Side-chain edits in a minibinder against an acyl-CoA thioesterase

The target, an acyl-CoA thioesterase from an Acidobacteriota bacterium: MTARFRFRHEETVRFRDLDALGHVNNAVYLTYFESARIAYWLHTTKRTGLGALDMILARAEIDFRSPLAYGESVEVSVGATSLGRSSFVLEADMHERATARLVAESKKVLVHYDFAAGRSAPLPDALRALILEQDPEVA

The starting design, a 90-residue minibinder: HSEEDLENTRVKIVIEMVDGKSLVRVIVRDDEGVIEMEAELPGVVETAEQVLDKALEVVKRLLKTLDPRQRRRVLAALRRRYGGRVASLQ

Predicted starting complex, target first:
């Protein structure tokens, strides 16, 4: 099994991720994808902490393939697959580590947004360059 | 209804901002075809936790509008792809 993207992030299903019946909470998939996205962002932008977000989520697609169980670990690979004037697309694949089973896929369209002006704004050149450094295939 | 037919079952959730509103679409594909459900998410949605909580509320409402056969198909697909939390949608 070969990951499509360079950036990788690991998560392990924890006891707190289970519902009262011992099943993995539905929110866990989205939480793992969001944690991976944040890690990708901090790594790619070379930031050490979360600040005010200037990106909004314009579209998200989540394709669910197989469930997770307690004790399983996943690797979420994340990469930029498109750069627009004001937006970019992040895709992610979630694989269970022991078996390489595809658990879920996501695609998110993020739009640079000027909250003071209440409208989208062009991606800063510095941010565009950092995304290209991390995922040069997107060019 | 073979094991290969169950492997072809897919569940996709799409959330999209349209004209300042968030719409959720749930698409279930199985050997009998495609069921699509769509509704507006209540309020503004900006985080993954908000998205899932609101989408599940919408799915619960939409399931009540399906005929019993379609409802069983959607619930079965959700259980296979989401896991046990989906059972609370019955």
């Amino acid at each position: 099994m070969t990951a499509r993207f360079r950036f990788r992030h690991e998560e392990t299903v924890r006891f707190r991720d289970l519902d009262a019946l011992g099943h993995v909470n539905n929110a866990v998939y989205l939480t793992y994808f969001e944690s991976a996205r944040i890690a990708y962002w901090l790594h790619t932008t070379k930031r050490t902490g979360l600040g005010a977000l200037d990106m909004i989520l314009a579209r998200a697609e989540i394709d669910f393939r197989s469930p997770l169980a307690y004790g399983e670990s996943v690797e979420v690979s994340v990469g930029a697959t498109s750069l627009g004037r004001s937006s970019f697309v992040l895709e992610a694949d979630m694989h269970e580590r022991a078996t390489a089973r595809l658990v879920a896929e996501s695609k998110k369209v993020l739009v640079h947004y000027d909250f003071a002006a209440g409208r989208s704004a062009p991606l800063p050149d510095a941010l565009r360059a950092l995304i290209l450094e991390q995922d040069p295939e997107v060019a | 209804h073979s094991e290969e037919d169950l492997e072809n079952t897919r569940v996709k959730i799409v959330i999209e901002m349209v004209d300042g509103k968030s719409l959720v679409r749930v698409i279930v594909r199985d050997d009998e075809g495609v069921i699509e459900m769509e509704a507006e998410l209540p309020g503004v949605v900006e985080t993954a936790e908000q998205v899932l909580d609101k989408a599940l509320e919408v799915v619960k409402r939409l399931l009540k509008t399906l005929d019993p056969r379609q409802r069983r198909r959607v619930l079965a697909a959700l259980r296979r792809r989401y896991g046990g939390r989906v059972a609370s949608l019955q």

The site centers on a target strand, Leu57 to Phe64, and includes the following loop and a nearby patch around Asn26 and Leu30. The binder's first strand pairs with the target strand through backbone hydrogen bonds, while its helices contribute side-chain contacts. Every structure and outcome here is computed, and none is measured. Each edit changes a binder residue in the best design so far, and the mutant is compared with that design.

The first mutant carries p.Ile15Glu, in the first strand, where Ile15 shares a backbone hydrogen bond with target Ala60. With this edit, predicted affinity stays about where it was, and Ile15 remains. The binder shifts, but Glu15 keeps the bond, probably because main-chain pairing needs no particular side chain.

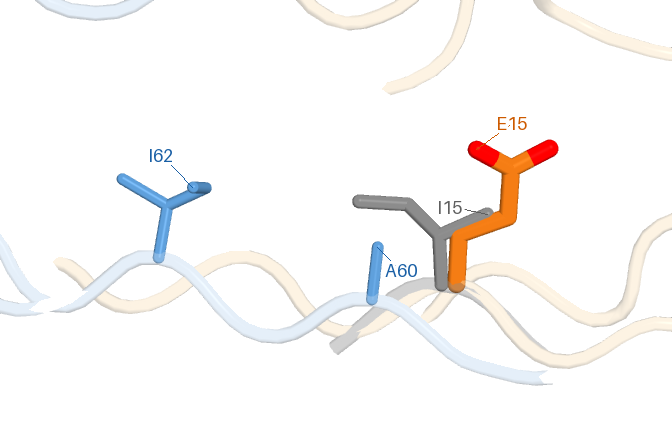
The p.Ile15Glu edit near target Ala60 and Ile62, with the old side chain gray, the new one orange and target residues blue. These views use one predicted model apiece and draw its polar contacts as dashes; the text counts only contacts that most of the models share.

In the first helix, p.Val51Phe replaces a valine that has no consistent contact with the target. The computed result is much tighter binding, and the mutant becomes the best design so far. Phe51 rests against target Leu30, Ala60 and Ile62, while the binder shifts and its Arg81 stops packing against target Arg65. The ring likely fills a hydrophobic space between the target's helix and strand that valine is too short to reach.

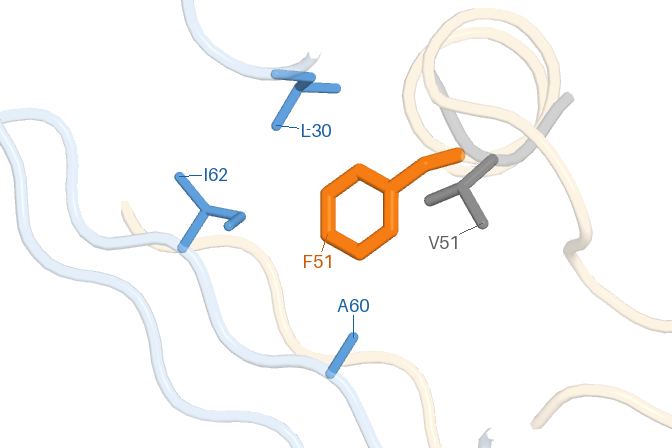
The p.Val51Phe edit with target Leu30, Ala60 and Ile62.

Back in the first strand, p.Val14Asn changes a residue that lies against target Glu61. The edit seems to hurt predicted binding badly and is dropped. The binder can no longer be placed reliably, so there are no new contacts to read. Asparagine favors strands much less than the beta-branched valine does, and may unsettle the pairing segment.

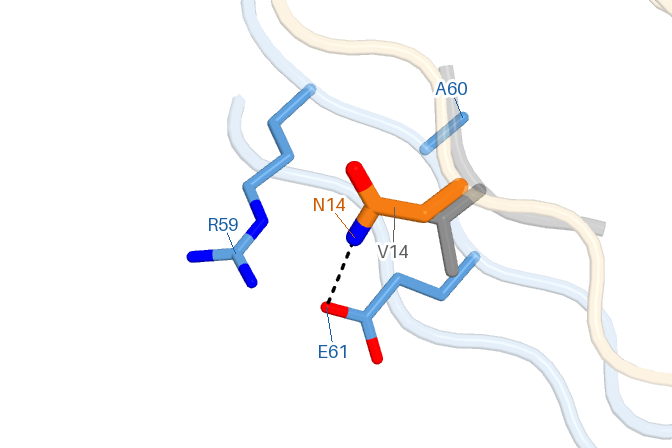
The p.Val14Asn edit with target Arg59, Ala60 and Glu61.

The edit p.Tyr82Phe removes a hydroxyl in the second helix, where Tyr82 touches target Asn26 and hydrogen-bonds to it through the backbone. The predicted effect on binding is neutral, and the edit is not kept. Phe82 meets target Asn26 and Phe64 without that hydrogen bond, so gain and loss may cancel.

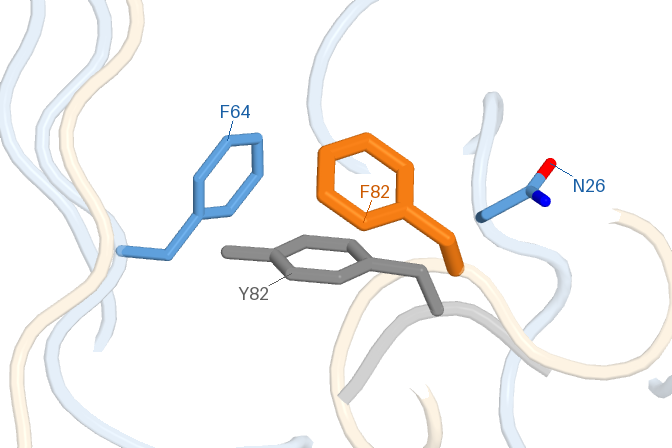
The p.Tyr82Phe edit with target Asn26 and Phe64.

Next door, p.Arg81Phe replaces an arginine that hydrogen-bonds to the backbone of target Arg65. With this edit, predicted affinity rises, and Phe81 is carried forward. The ring lies along target Phe64, Arg65, Ser66 and Pro67. Broad packing against this loop is probably worth more than a hydrogen bond from a flexible, charged side chain.

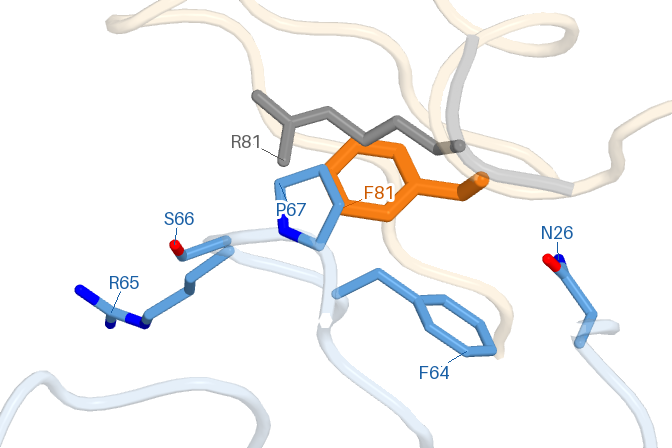
The p.Arg81Phe edit with target Phe64, Arg65, Ser66 and Pro67.

The edit p.Val14Ile lengthens the valine that touches target Glu61. Computed binding is essentially unaltered, so Val14 stays. Ile14 touches the same glutamate. Set beside the asparagine mutant, this suggests that a beta-branched, nonpolar character matters here more than exact size.

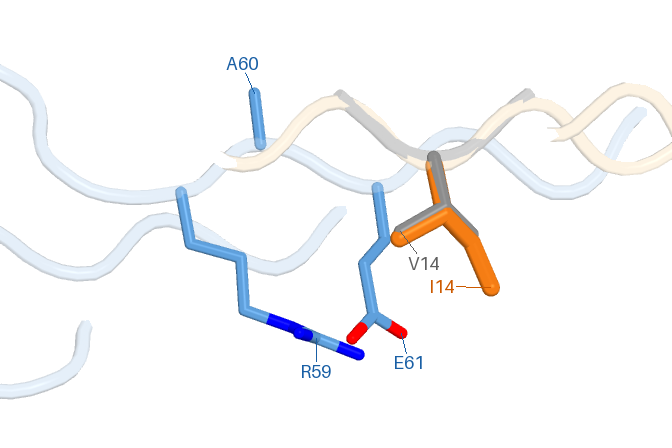
The p.Val14Ile edit with target Arg59, Ala60 and Glu61.

With p.Phe51Met, a flexible chain replaces the ring that contacts target Leu30, Ala60 and Ile62. The edit seems binding-neutral in the prediction, and Phe51 is retained. Met51 reaches the same residues plus target Glu61, and binder Ile13 gains contact with target Phe64. The position apparently needs hydrophobic reach, which need not come from a ring.

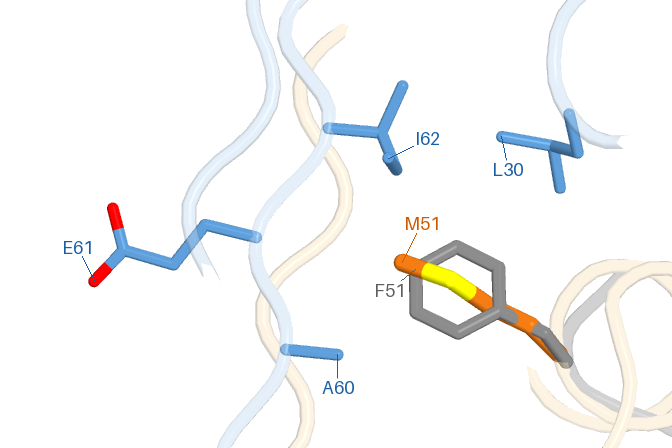
The p.Phe51Met edit with target Leu30, Ala60, Glu61 and Ile62.

A helical turn away, p.Ala48Tyr enlarges a small residue that touches target Leu30. The computed call is neutral, and Ala48 stays. Tyr48 contacts target Ala27 as well as Leu30, but the backbone of binder Gly84 loses a hydrogen bond to target Asp19, which may offset the added packing.

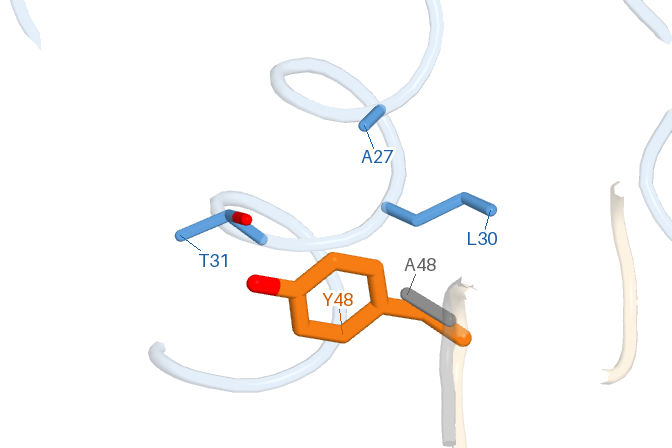
The p.Ala48Tyr edit with target Ala27, Leu30 and Thr31.

The edit p.Ile15Val trims the residue whose backbone pairs with target Ala60. Predicted affinity holds roughly steady, and the edit is set aside. Val15 keeps the pairing, although binder Met17 loses contact with target Arg59. As with glutamate, the main chain seems to do the work at this position.

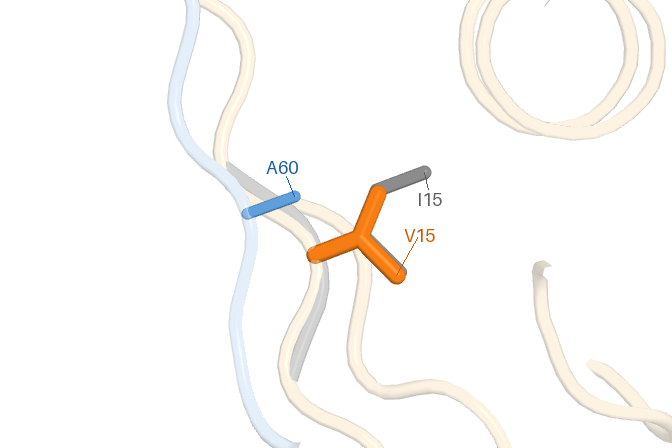
The p.Ile15Val edit with target Ala60.

Further along the strand, p.Met17Tyr replaces a methionine that lies against target Leu57 and Arg59 and pairs with the backbone of Ala58. Computed binding is weaker, so Met17 remains. Tyr17 keeps the pairing and the Leu57 contact but leans on Ala58 instead of Arg59. Elsewhere, binder Ile13 and Ala48 gain packing, while binder Gly84 loses its bond to target Asp19. A rigid ring may fit this end of the site less well than a flexible chain.

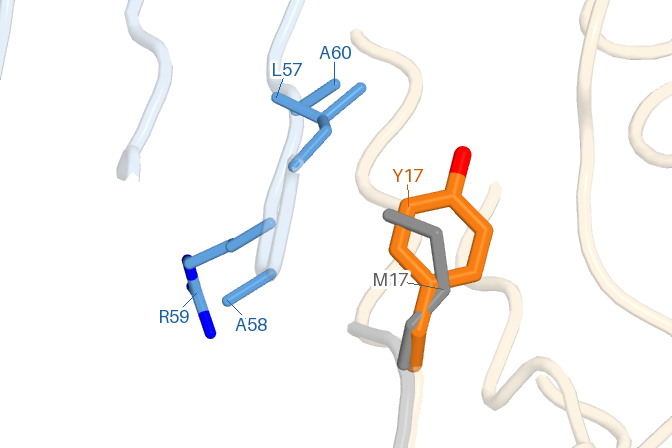
The p.Met17Tyr edit with target Leu57, Ala58, Arg59 and Ala60.

The edit p.Ile13Val shortens a residue that shares a backbone hydrogen bond with target Ile62. It seems to make little difference to predicted binding and is not adopted. Val13 preserves the bond, while binder Tyr82 gains contact with target Phe64 and binder Gly84 loses its bond to target Asp19. Either beta-branched residue probably supports the strand adequately.

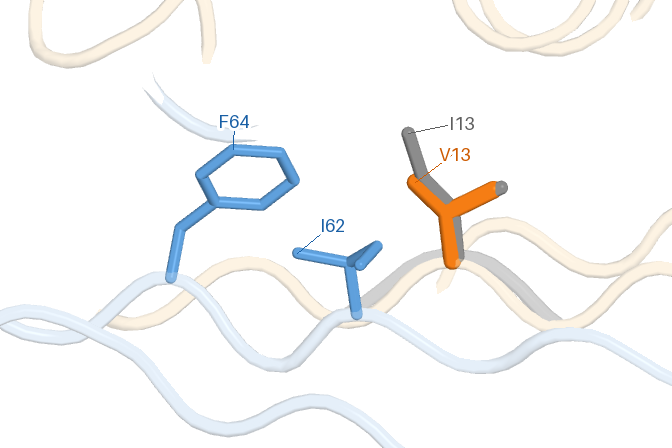
The p.Ile13Val edit with target Ile62 and Phe64.

In the third helix, p.Arg85His changes an arginine that has no lasting target contact in the best design so far. The prediction is neutral, and Arg85 stays. His85 only grazes target Asn25, so neither residue seems engaged enough to matter much.

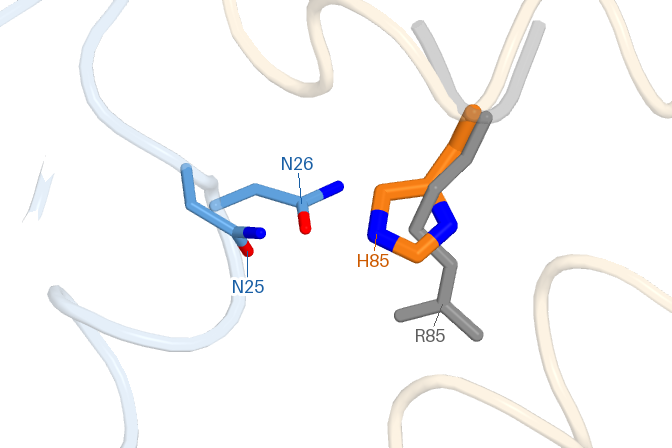
The p.Arg85His edit with target Asn25 and Asn26.

The edit p.Leu52Met alters a first-helix residue that sits against target Asn26, Ala27 and Leu30. Modelled affinity stays about level, and Leu52 is kept. Met52 retains the contacts with Asn26 and Leu30 but not Ala27. A nonpolar chain of similar size appears to cover this patch well enough.

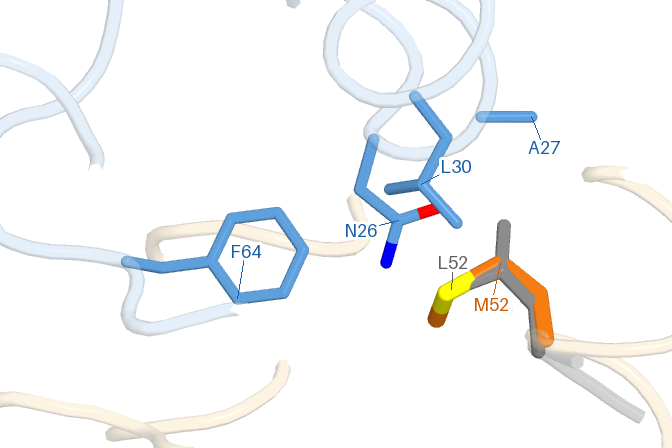
The p.Leu52Met edit with target Asn26, Ala27, Leu30 and Phe64.

With p.Tyr82Leu, a smaller aliphatic residue replaces a tyrosine that now touches only target Asn26. Computed binding is tighter, and this mutant becomes the best design so far. Leu82 contacts target Asn26 and Phe64 and makes a backbone hydrogen bond to Asn26, while binder Ile13 settles against target Ile62. Phenylalanine also reaches Phe64 without a gain, so leucine's advantage may lie in a shape that allows both the packing and the bond. That comparison is uncertain, because the phenylalanine mutant lacks binder Phe81.

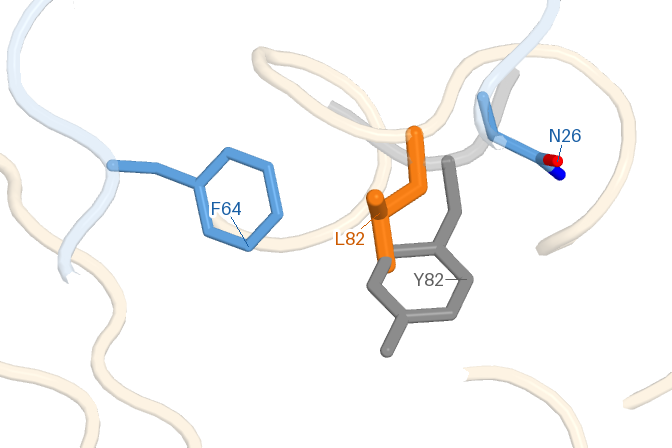
The p.Tyr82Leu edit with target Asn26 and Phe64.

In the first strand, p.Glu16Asp shortens an acidic side chain that forms a salt bridge with target Arg59. The edit seems neutral for predicted binding, so Glu16 remains. Asp16 keeps the bridge and also rests against the arginine, suggesting that either length can present the charge.

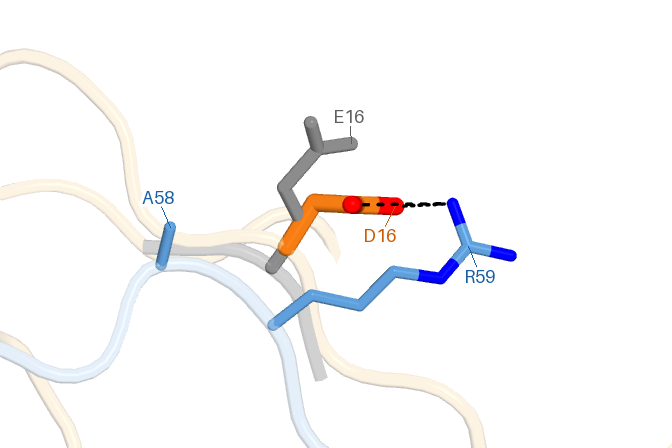
The p.Glu16Asp edit with target Ala58 and Arg59.

The edit p.Ala48Met extends the alanine beside target Leu30. Its computed effect on binding is neutral, and it is not carried forward. Met48 touches target Leu30 and Ile62, but binder Phe51 loses contact with the former and binder Ile13 stops packing against the latter. Methionine may simply take over surface that its neighbors already cover.

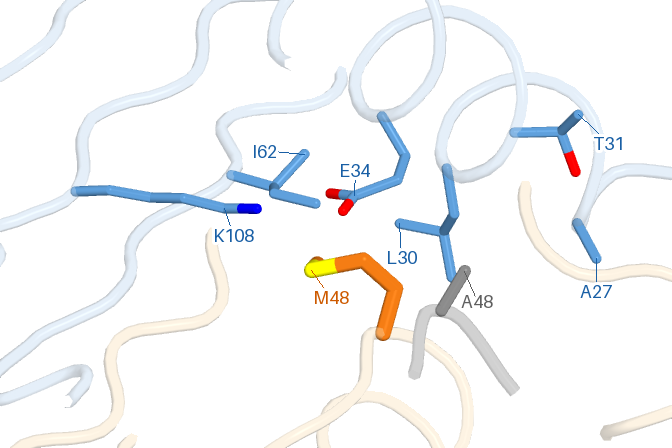
The p.Ala48Met edit with nearby target residues, including Leu30 and Ile62.

The best design overall combines p.Val51Phe, p.Arg81Phe and p.Tyr82Leu. It ranks far above the start in predicted binding, and its interface is modelled with confidence.

Its sequence: HSEEDLENTRVKIVIEMVDGKSLVRVIVRDDEGVIEMEAELPGVVETAEQFLDKALEVVKRLLKTLDPRQRRRVLAALRRFLGGRVASLQ

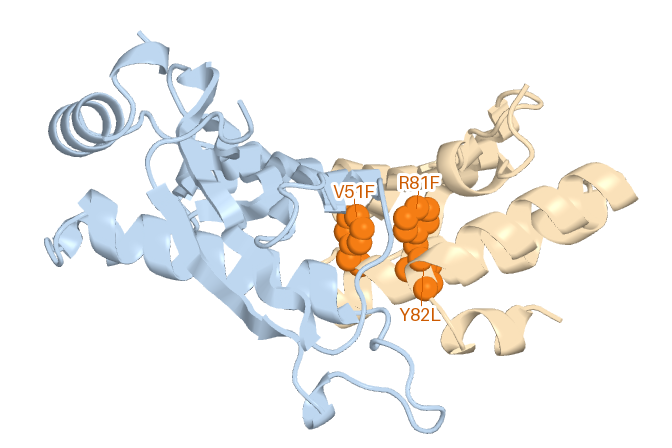
The whole final complex, with the target pale blue, the binder pale orange and side chains that differ from the start as orange spheres.

Against this target, the predictions favor a binder strand whose positions 11, 13, 15 and 17 pair with the backbone of target Phe64, Ile62, Ala60 and Ala58. Binder positions 13 and 15 tolerate the substitutions tried, whereas position 14 prefers valine or isoleucine and position 17 prefers flexible methionine. Complementary charges accompany the pairing, with binder Lys12 facing target Glu61 and either acidic residue at binder position 16 facing target Arg59.

The predicted gains come from hydrophobic side chains on the binder's helices: phenylalanine or methionine at 51 to reach target Leu30, Ala60 and Ile62, phenylalanine at 81 along target Phe64 to Pro67, and leucine at 82 against target Asn26 and Phe64. Leucine or methionine serves at binder position 52, and extra bulk at 48 brings no clear benefit. The predictions argue against asparagine at 14 and tyrosine at 17, which suggests keeping the pairing strand free of poor strand formers in its middle and rigid bulk at its end.